Q: The target is a bacterial methylmalonyl-CoA epimerase: MKILGIEHIGIAVEDTENRSPFWEHVLGINRTTTEIVEHEGVKTDIYNTGKGKVELLKSISDDSTIEKFLNKKGEGIHHVCFEVDNIKQAIIELKEKNISIVSENPSIGAEGYKIVFIHPKSTGGVLVELAEKTT

The starting minibinder is: MPKLSPREFVARFRRLFGMREPLDELEARFRAMVRERAAQGETEEEAYEFHAGEDPEDIDPAWAWVLYRLLRQGARQ

Structure prediction before any mutation:
Amino acid sequence: MKILGIEHIGIAVEDTENRSPFWEHVLGINRTTTEIVEHEGVKTDIYNTGKGKVELLKSISDDSTIEKFLNKKGEGIHHVCFEVDNIKQAIIELKEKNISIVSENPSIGAEGYKIVFIHPKSTGGVLVELAEKTT
Amino acid sequence: MPKLSPREFVARFRRLFGMREPLDELEARFRAMVRERAAQGETEEEAYEFHAGEDPEDIDPAWAWVLYRLLRQGARQ
Repeated sequence: MKILGIEHIGIAVEDTENRSPFWEHVLGINRTTTEIVEHEGVKTDIYNTGKGKVELLKSISDDSTIEKFLNKKGEGIHHVCFEVDNIKQAIIELKEKNISIVSENPSIGAEGYKIVFIHPKSTGGVLVELAEKTT
Repeated sequence: MPKLSPREFVARFRRLFGMREPLDELEARFRAMVRERAAQGETEEEAYEFHAGEDPEDIDPAWAWVLYRLLRQGARQ
């Protein structure tokens, strides 16, 4: 596989309004999107640097997985997504190296991207996502 | 053998994370995920432990986010 760059970093935050001044005004990164994913109980603020995105993940329900993350680990990096050139080839190489993934077939993520997740047990505690962008 | 059956694990996970999908649908998706891994040369017990190696209350919370999405994606699409 060839890693093409960091597609995004997901960061769990207690409150996006309290954290956004750092990203917008101190670092000067424009917020390009705010999304509410009601079924996940998550509000996401997306900051696009031009060479990767920062996604602030706020829990908006008491039972979201983001709420669980915040309760157990506090604010911090939730996951890192790397862009790859070929997700099927990446899956083959991960399997050859005995890295456990959910399936030999990639999942379909946002915008139709093909994605796979690597369990934090394999990475020293970081949830890693690999994504192949559609053309 | 895992402490919880697949159905017991999924029922607790569903309640903990407020999933509204029918339990039977979520259980079927979870069992399919386990069977898919077992077909890759793992025992069913090993495959189950990959997804649910801990009590749902103690699951890695970032991994819980992944499992939530996989179970819901199968139930929706």

A: The structures and binding effects that follow, however plausible, are computed rather than measured.

Q: Binder Trp63 rests against target Val102, His119 and Leu127, and binder Arg72 against target His39. Would Trp63→Gln + Arg72→Ser help or hurt the interaction?

A: Hurt badly, by prediction, so the starting design remains the reference. No reliable bound structure emerges. Losing tryptophan's broad nonpolar face is a plausible cause, though Arg72 may matter too.

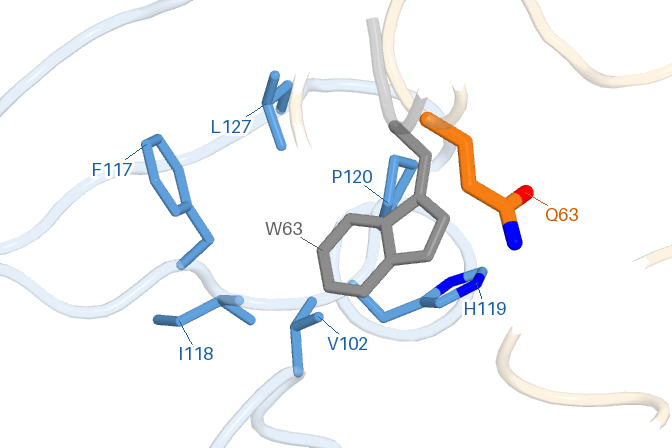
Trp63→Gln, with the old side chain gray, the new one orange, and target residues including Val102, His119 and Leu127 blue. Only one of the repeated predictions is pictured each time, with dashes for its possible hydrogen bonds; the text follows the consensus of the predictions, so the two can differ.

Q: Binder Ala62 touches target Phe69, His78 and Leu127. Does Ala62→Ile make the binder less effective?

A: Yes, it is predicted to be less effective. Isoleucine keeps Phe69 and Leu127 but loses His78, suggesting that its branched, nonpolar shape fits poorly here.

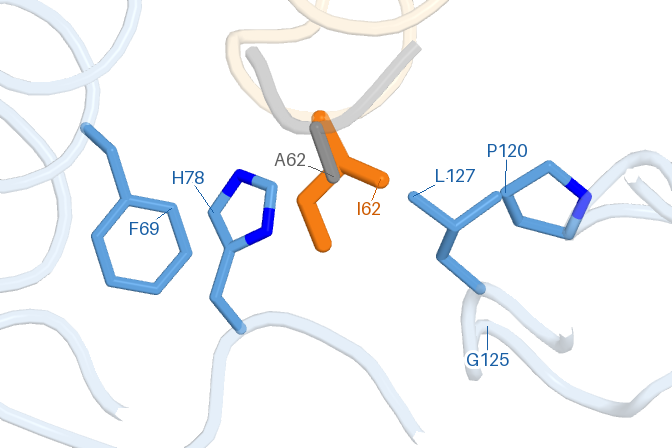
Ala62→Ile beside target Phe69, His78 and Leu127.

Q: Binder Glu57, in a loop, forms a salt bridge and a backbone hydrogen bond with target Lys68. Would Glu57→Ile be a stronger or weaker candidate?

A: Weaker, the predictions suggest. The backbone now bonds to target Lys68 and Lys72, but isoleucine cannot form a salt bridge. Removing negative charge near these lysines probably contributes.

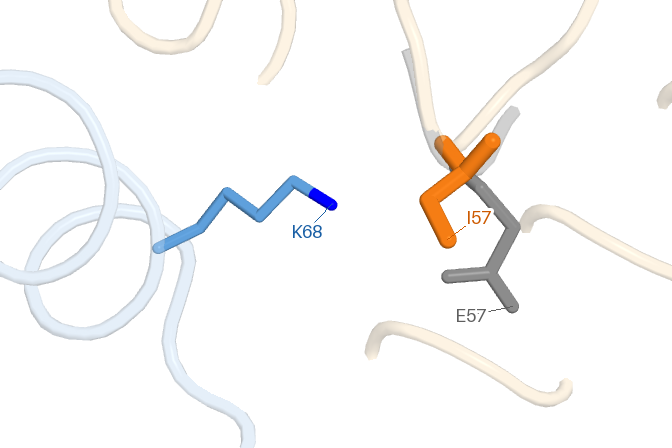
Glu57→Ile beside target Lys68.

Q: Binder Glu49, in helix 3, makes no lasting target contact. Would Glu49→Val help or hurt?

A: It is predicted to help, and this variant becomes the reference. Valine makes no lasting contact either. Elsewhere, binder Asp58 and Arg69 gain salt bridges to target Lys72 and Glu104 respectively, while binder Glu57 loses its bonds to Lys68. Local contacts don't explain the gain, which may be indirect.

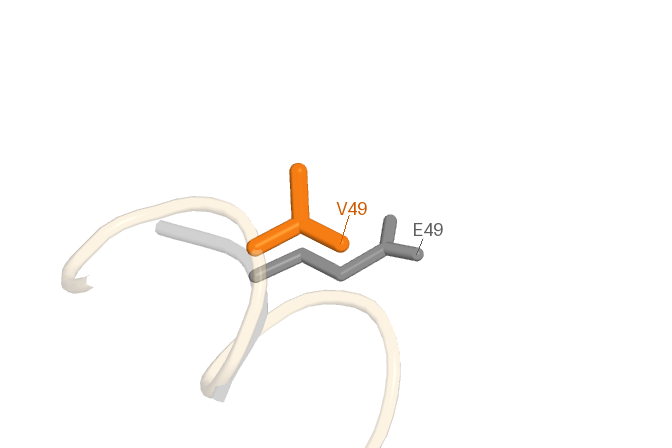
Glu49→Val, with no target residue near enough to show.

Q: Binder Trp63 now also touches target Phe117, and binder Arg69 pairs with target Glu40 and Glu104. Does Trp63→Ser + Arg69→Ile make the binder less effective?

A: Yes, far less effective in the predictions, with no convincing placement on the target. Both an aromatic surface and a complementary charge disappear, and either loss could be responsible.

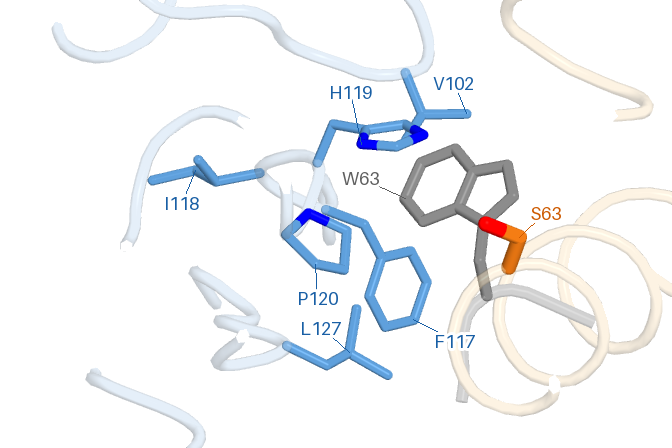
Trp63→Ser among target Val102, Phe117, His119 and Leu127.

Q: Binder Phe50 lies against target Ser100, Val102 and His119, while binder Asp58 pairs with target Lys72. Would Phe50→Ile + Asp58→Thr be a stronger or weaker candidate?

A: Weaker, as modelled. Isoleucine only grazes Ser100 and His119, and threonine hardly reaches Lys72. Reduced packing and the missing charge pair may both contribute.

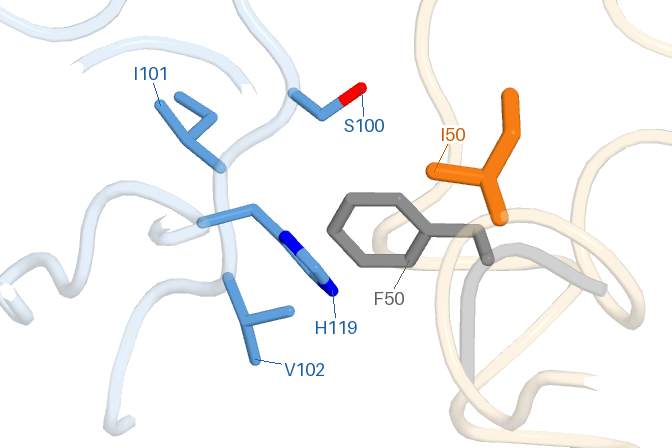
Phe50→Ile near target Ser100, Val102 and His119.

Q: Binder His51 brushes target Val102, while binder Gln73 touches target Glu104 and hydrogen-bonds to the backbone of Asn105. Would His51→Phe + Gln73→Ser help or hurt?

A: Hurt, by prediction. Phenylalanine settles against Val102, but serine holds no steady contact. The shorter side chain's lost reach may outweigh the added packing, though neither change is tested alone.

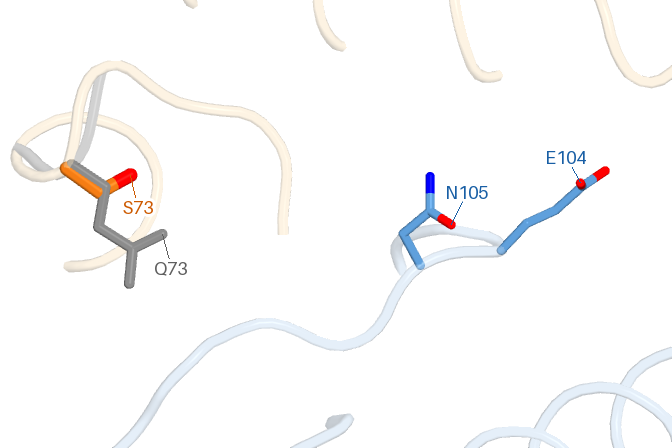
Gln73→Ser near target Glu104 and Asn105.

Q: Binder Arg72, in helix 4, leans on target His39. Does Arg72→Glu make the binder less effective?

A: Yes, computed binding is weaker. Glutamate keeps the His39 contact and adds a hydrogen bond to it, but sits close to target Glu40. Repulsion between the like charges probably outweighs that bond.

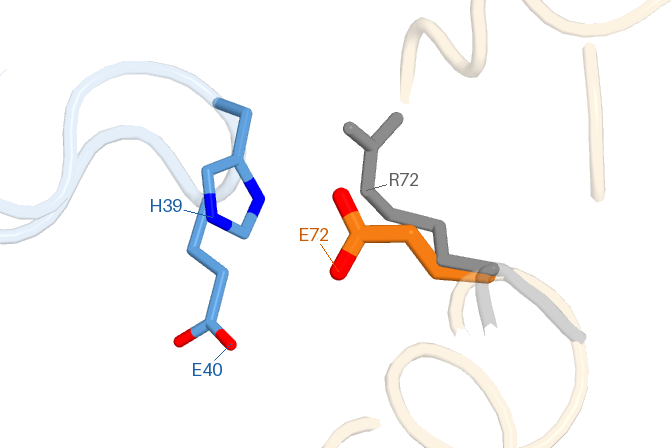
Arg72→Glu beside target His39 and Glu40.

Q: Binder Phe17, in helix 1, covers target Ser64, Thr65 and Lys68, and binder Ala62 meets target Phe69 and Leu127. Would Phe17→Gly + Ala62→Leu be a stronger or weaker candidate?

A: Much weaker, the predictions suggest, and its position on the target is uncertain. Glycine removes the ring and may loosen the helix, while leucine may fit poorly, as isoleucine seems to. Their effects can't be separated.

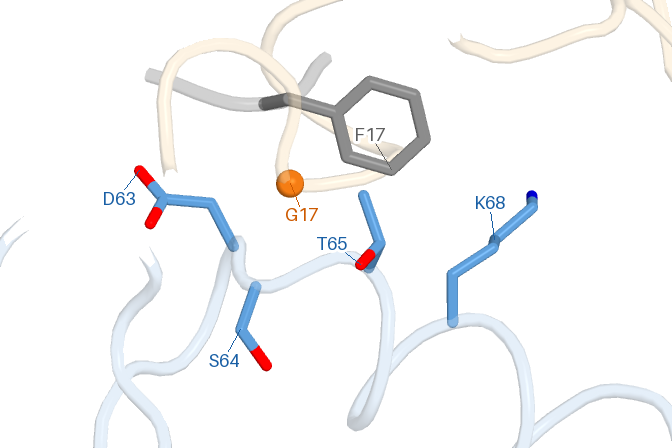
Phe17→Gly laid onto the earlier design's pose, near target Ser64, Thr65 and Lys68.

Q: Binder Pro61 starts helix 4 against target Lys68, Phe69, Lys72 and Lys73, and binder Gln73 reaches target Glu104 and Asn105. Would Pro61→Gln + Gln73→His help or hurt?

A: It is predicted to hurt greatly. Gln61 loses Lys73 while keeping the other partners, and His73 touches target His39 instead of Glu104 and Asn105. Without proline's rigid ring or the old hydrogen bond, the helix may sit differently.

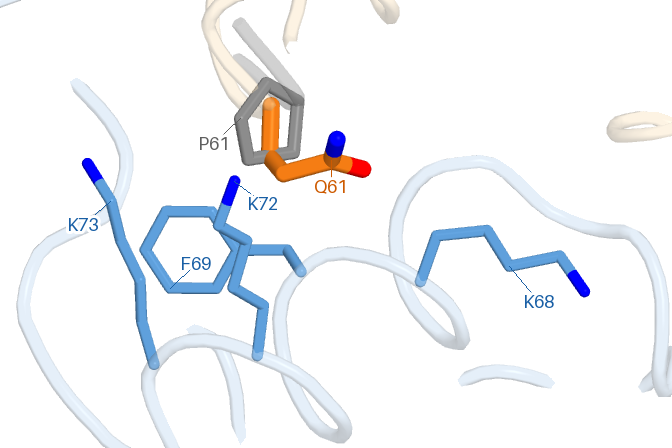
Pro61→Gln among target Lys68, Phe69, Lys72 and Lys73.

Q: Binder Asp60 pairs with target Lys73. Binder Tyr68 touches target His39, Glu40 and Thr65, and hydrogen-bonds to the His39 backbone. Does Asp60→Leu + Tyr68→Thr make the binder less effective?

A: Yes, far less effective as modelled, with no trustworthy complex to inspect. Leucine lacks aspartate's charge and threonine lacks tyrosine's reach, so either could be at fault.

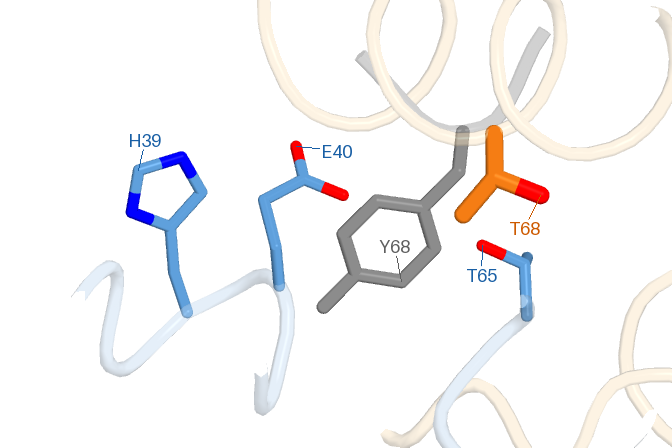
Tyr68→Thr near target His39, Glu40 and Thr65.

Q: Binder Trp65 nestles against target His78, His79, Phe117 and Leu127 and hydrogen-bonds to Glu40. Would Trp65→Arg be a stronger or weaker candidate?

A: Much weaker, by prediction. Arginine forms a salt bridge with target Glu40 and touches Thr65 and His78, but loses His79, Phe117 and Leu127. A charge pair apparently cannot replace a broad ring lying across the target's strands.

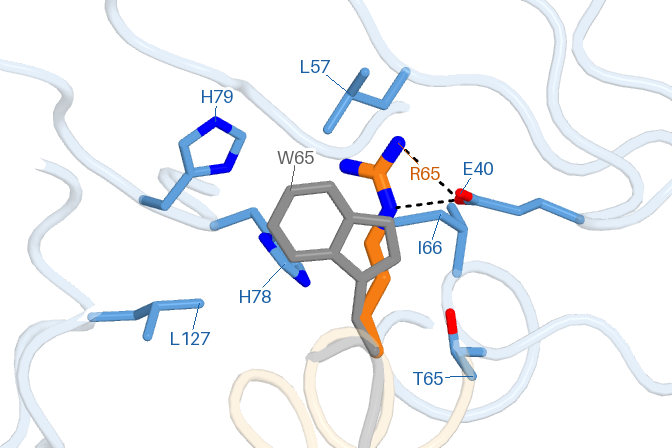
Trp65→Arg among target Glu40, His78, His79 and Leu127.

Q: Binder Ala64 only skims target Thr65, while binder Arg69 bridges target Glu40 and Glu104. Would Ala64→Ser + Arg69→Asp help or hurt?

A: Hurt severely, according to the predictions, which find no dependable binding arrangement. Aspartate would probably repel both glutamates, although serine's lower preference for helices could also contribute.

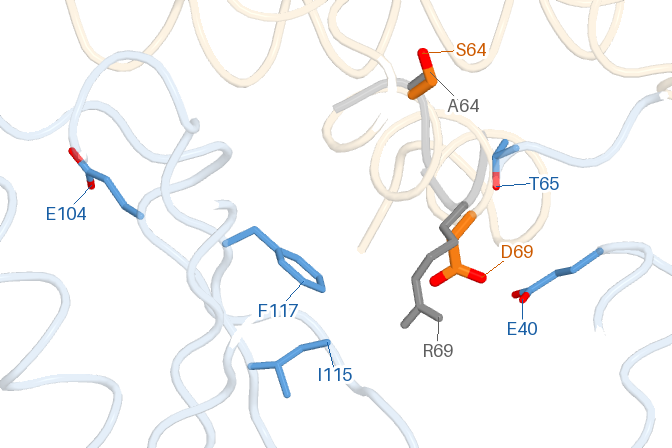
Ala64→Ser + Arg69→Asp near target Glu40, Thr65 and Glu104.

Q: Binder Val66 sits against target Phe117 and Leu127. Does Val66→Leu make the binder less effective?

A: Yes, predicted binding is far weaker, and no clear bound position emerges. Both residues are nonpolar, so shape is the likely issue: the longer leucine may not fit between helix 4 and the target's strands.

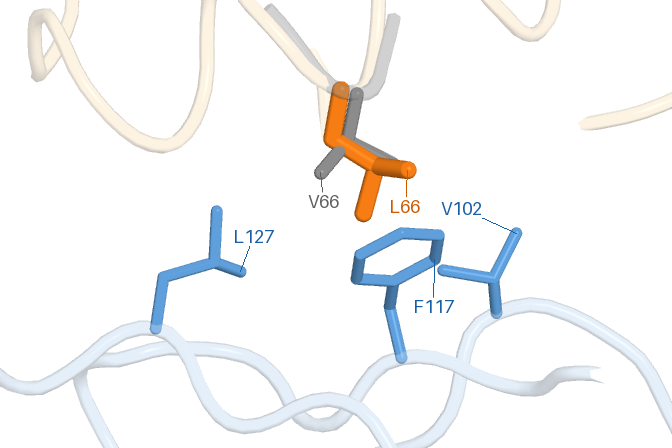
Val66→Leu beside target Val102, Phe117 and Leu127.

Q: Binder Arg37, in helix 2, hydrogen-bonds to the backbone of target Ile101, and binder Ala62 touches target Phe69 and Leu127. Would Arg37→His + Ala62→Gln be a stronger or weaker candidate?

A: Stronger, the predictions suggest, and both changes join Val49 in the reference. Histidine keeps the backbone bond, adds a hydrogen bond to target Ser100, and rests against Ile101 and Val102. Glutamine keeps alanine's contacts, reaches target Pro120, and hydrogen-bonds to Lys73 and the His78 backbone.

Position 62 thus seems to have room for a larger side chain with a polar tip, which isoleucine and leucine lack. Still, neither change can take the credit alone.

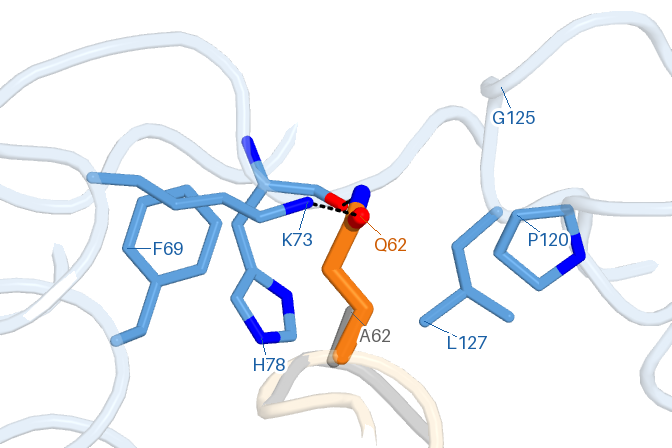
Ala62→Gln among target Phe69, Lys73, His78, Pro120 and Leu127.

Q: Binder Asp60, in the loop before helix 4, still pairs with target Lys73. Would Asp60→Leu alone help or hurt?

A: Hurt greatly, as modelled. Leucine touches target Pro120 but gives up the salt bridge, and binder His37 rearranges its hydrogen bonds. The charge pair appears important, and its loss may also help explain the earlier round with Tyr68→Thr.

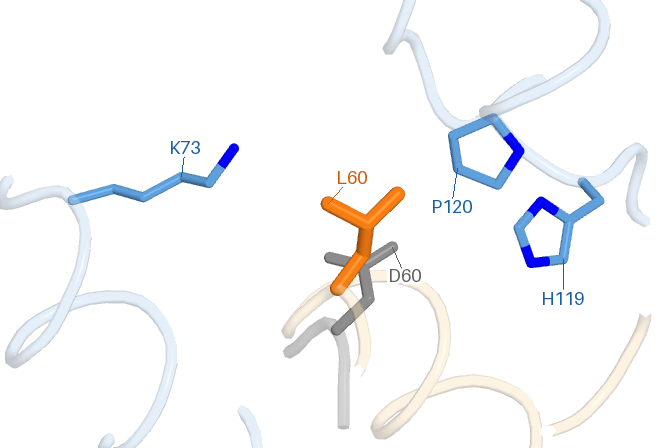
Asp60→Leu near target Lys73, His119 and Pro120.

Q: Which design comes out best?

A: The one carrying Arg37→His + Glu49→Val + Ala62→Gln, predicted to bind far better than the start: MPKLSPREFVARFRRLFGMREPLDELEARFRAMVREHAAQGETEEEAYVFHAGEDPEDIDPQWAWVLYRLLRQGARQ

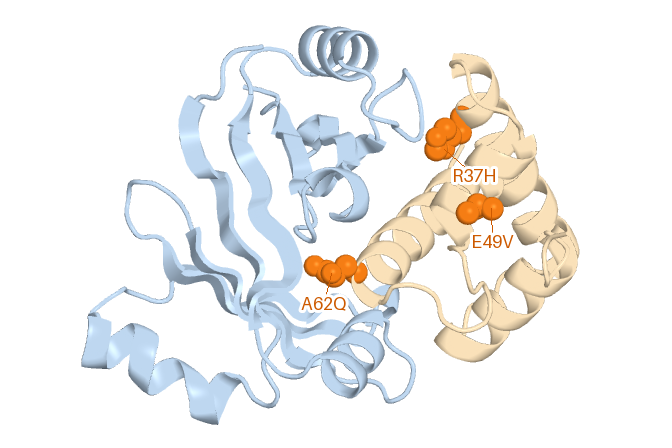
The final complex, with the target pale blue, the binder pale orange, and side chains that differ from the start as orange spheres.

Q: What does this target want from a binder?

A: The predictions favor a closely fitted helix 4, with aromatic Trp65 and compact Val66 against target Phe117 and Leu127. They also favor complementary charges: binder Asp60 beside target Lys73, and no acid at binder position 72 near target Glu40. Binder Val49 is preferred to glutamate for unclear reasons.

Paired changes suggest, less firmly, keeping the binder's rings at Phe17, Phe50, Trp63 and Tyr68, along with rigid Pro61, positive Arg69, and hydrogen-bonding His37, Gln62 and Gln73. The predictions disfavor trading away large aromatic faces, lengthening Val66 to leucine, putting branched nonpolar residues at position 62, and stripping acids from the binder loop that faces the target's lysines.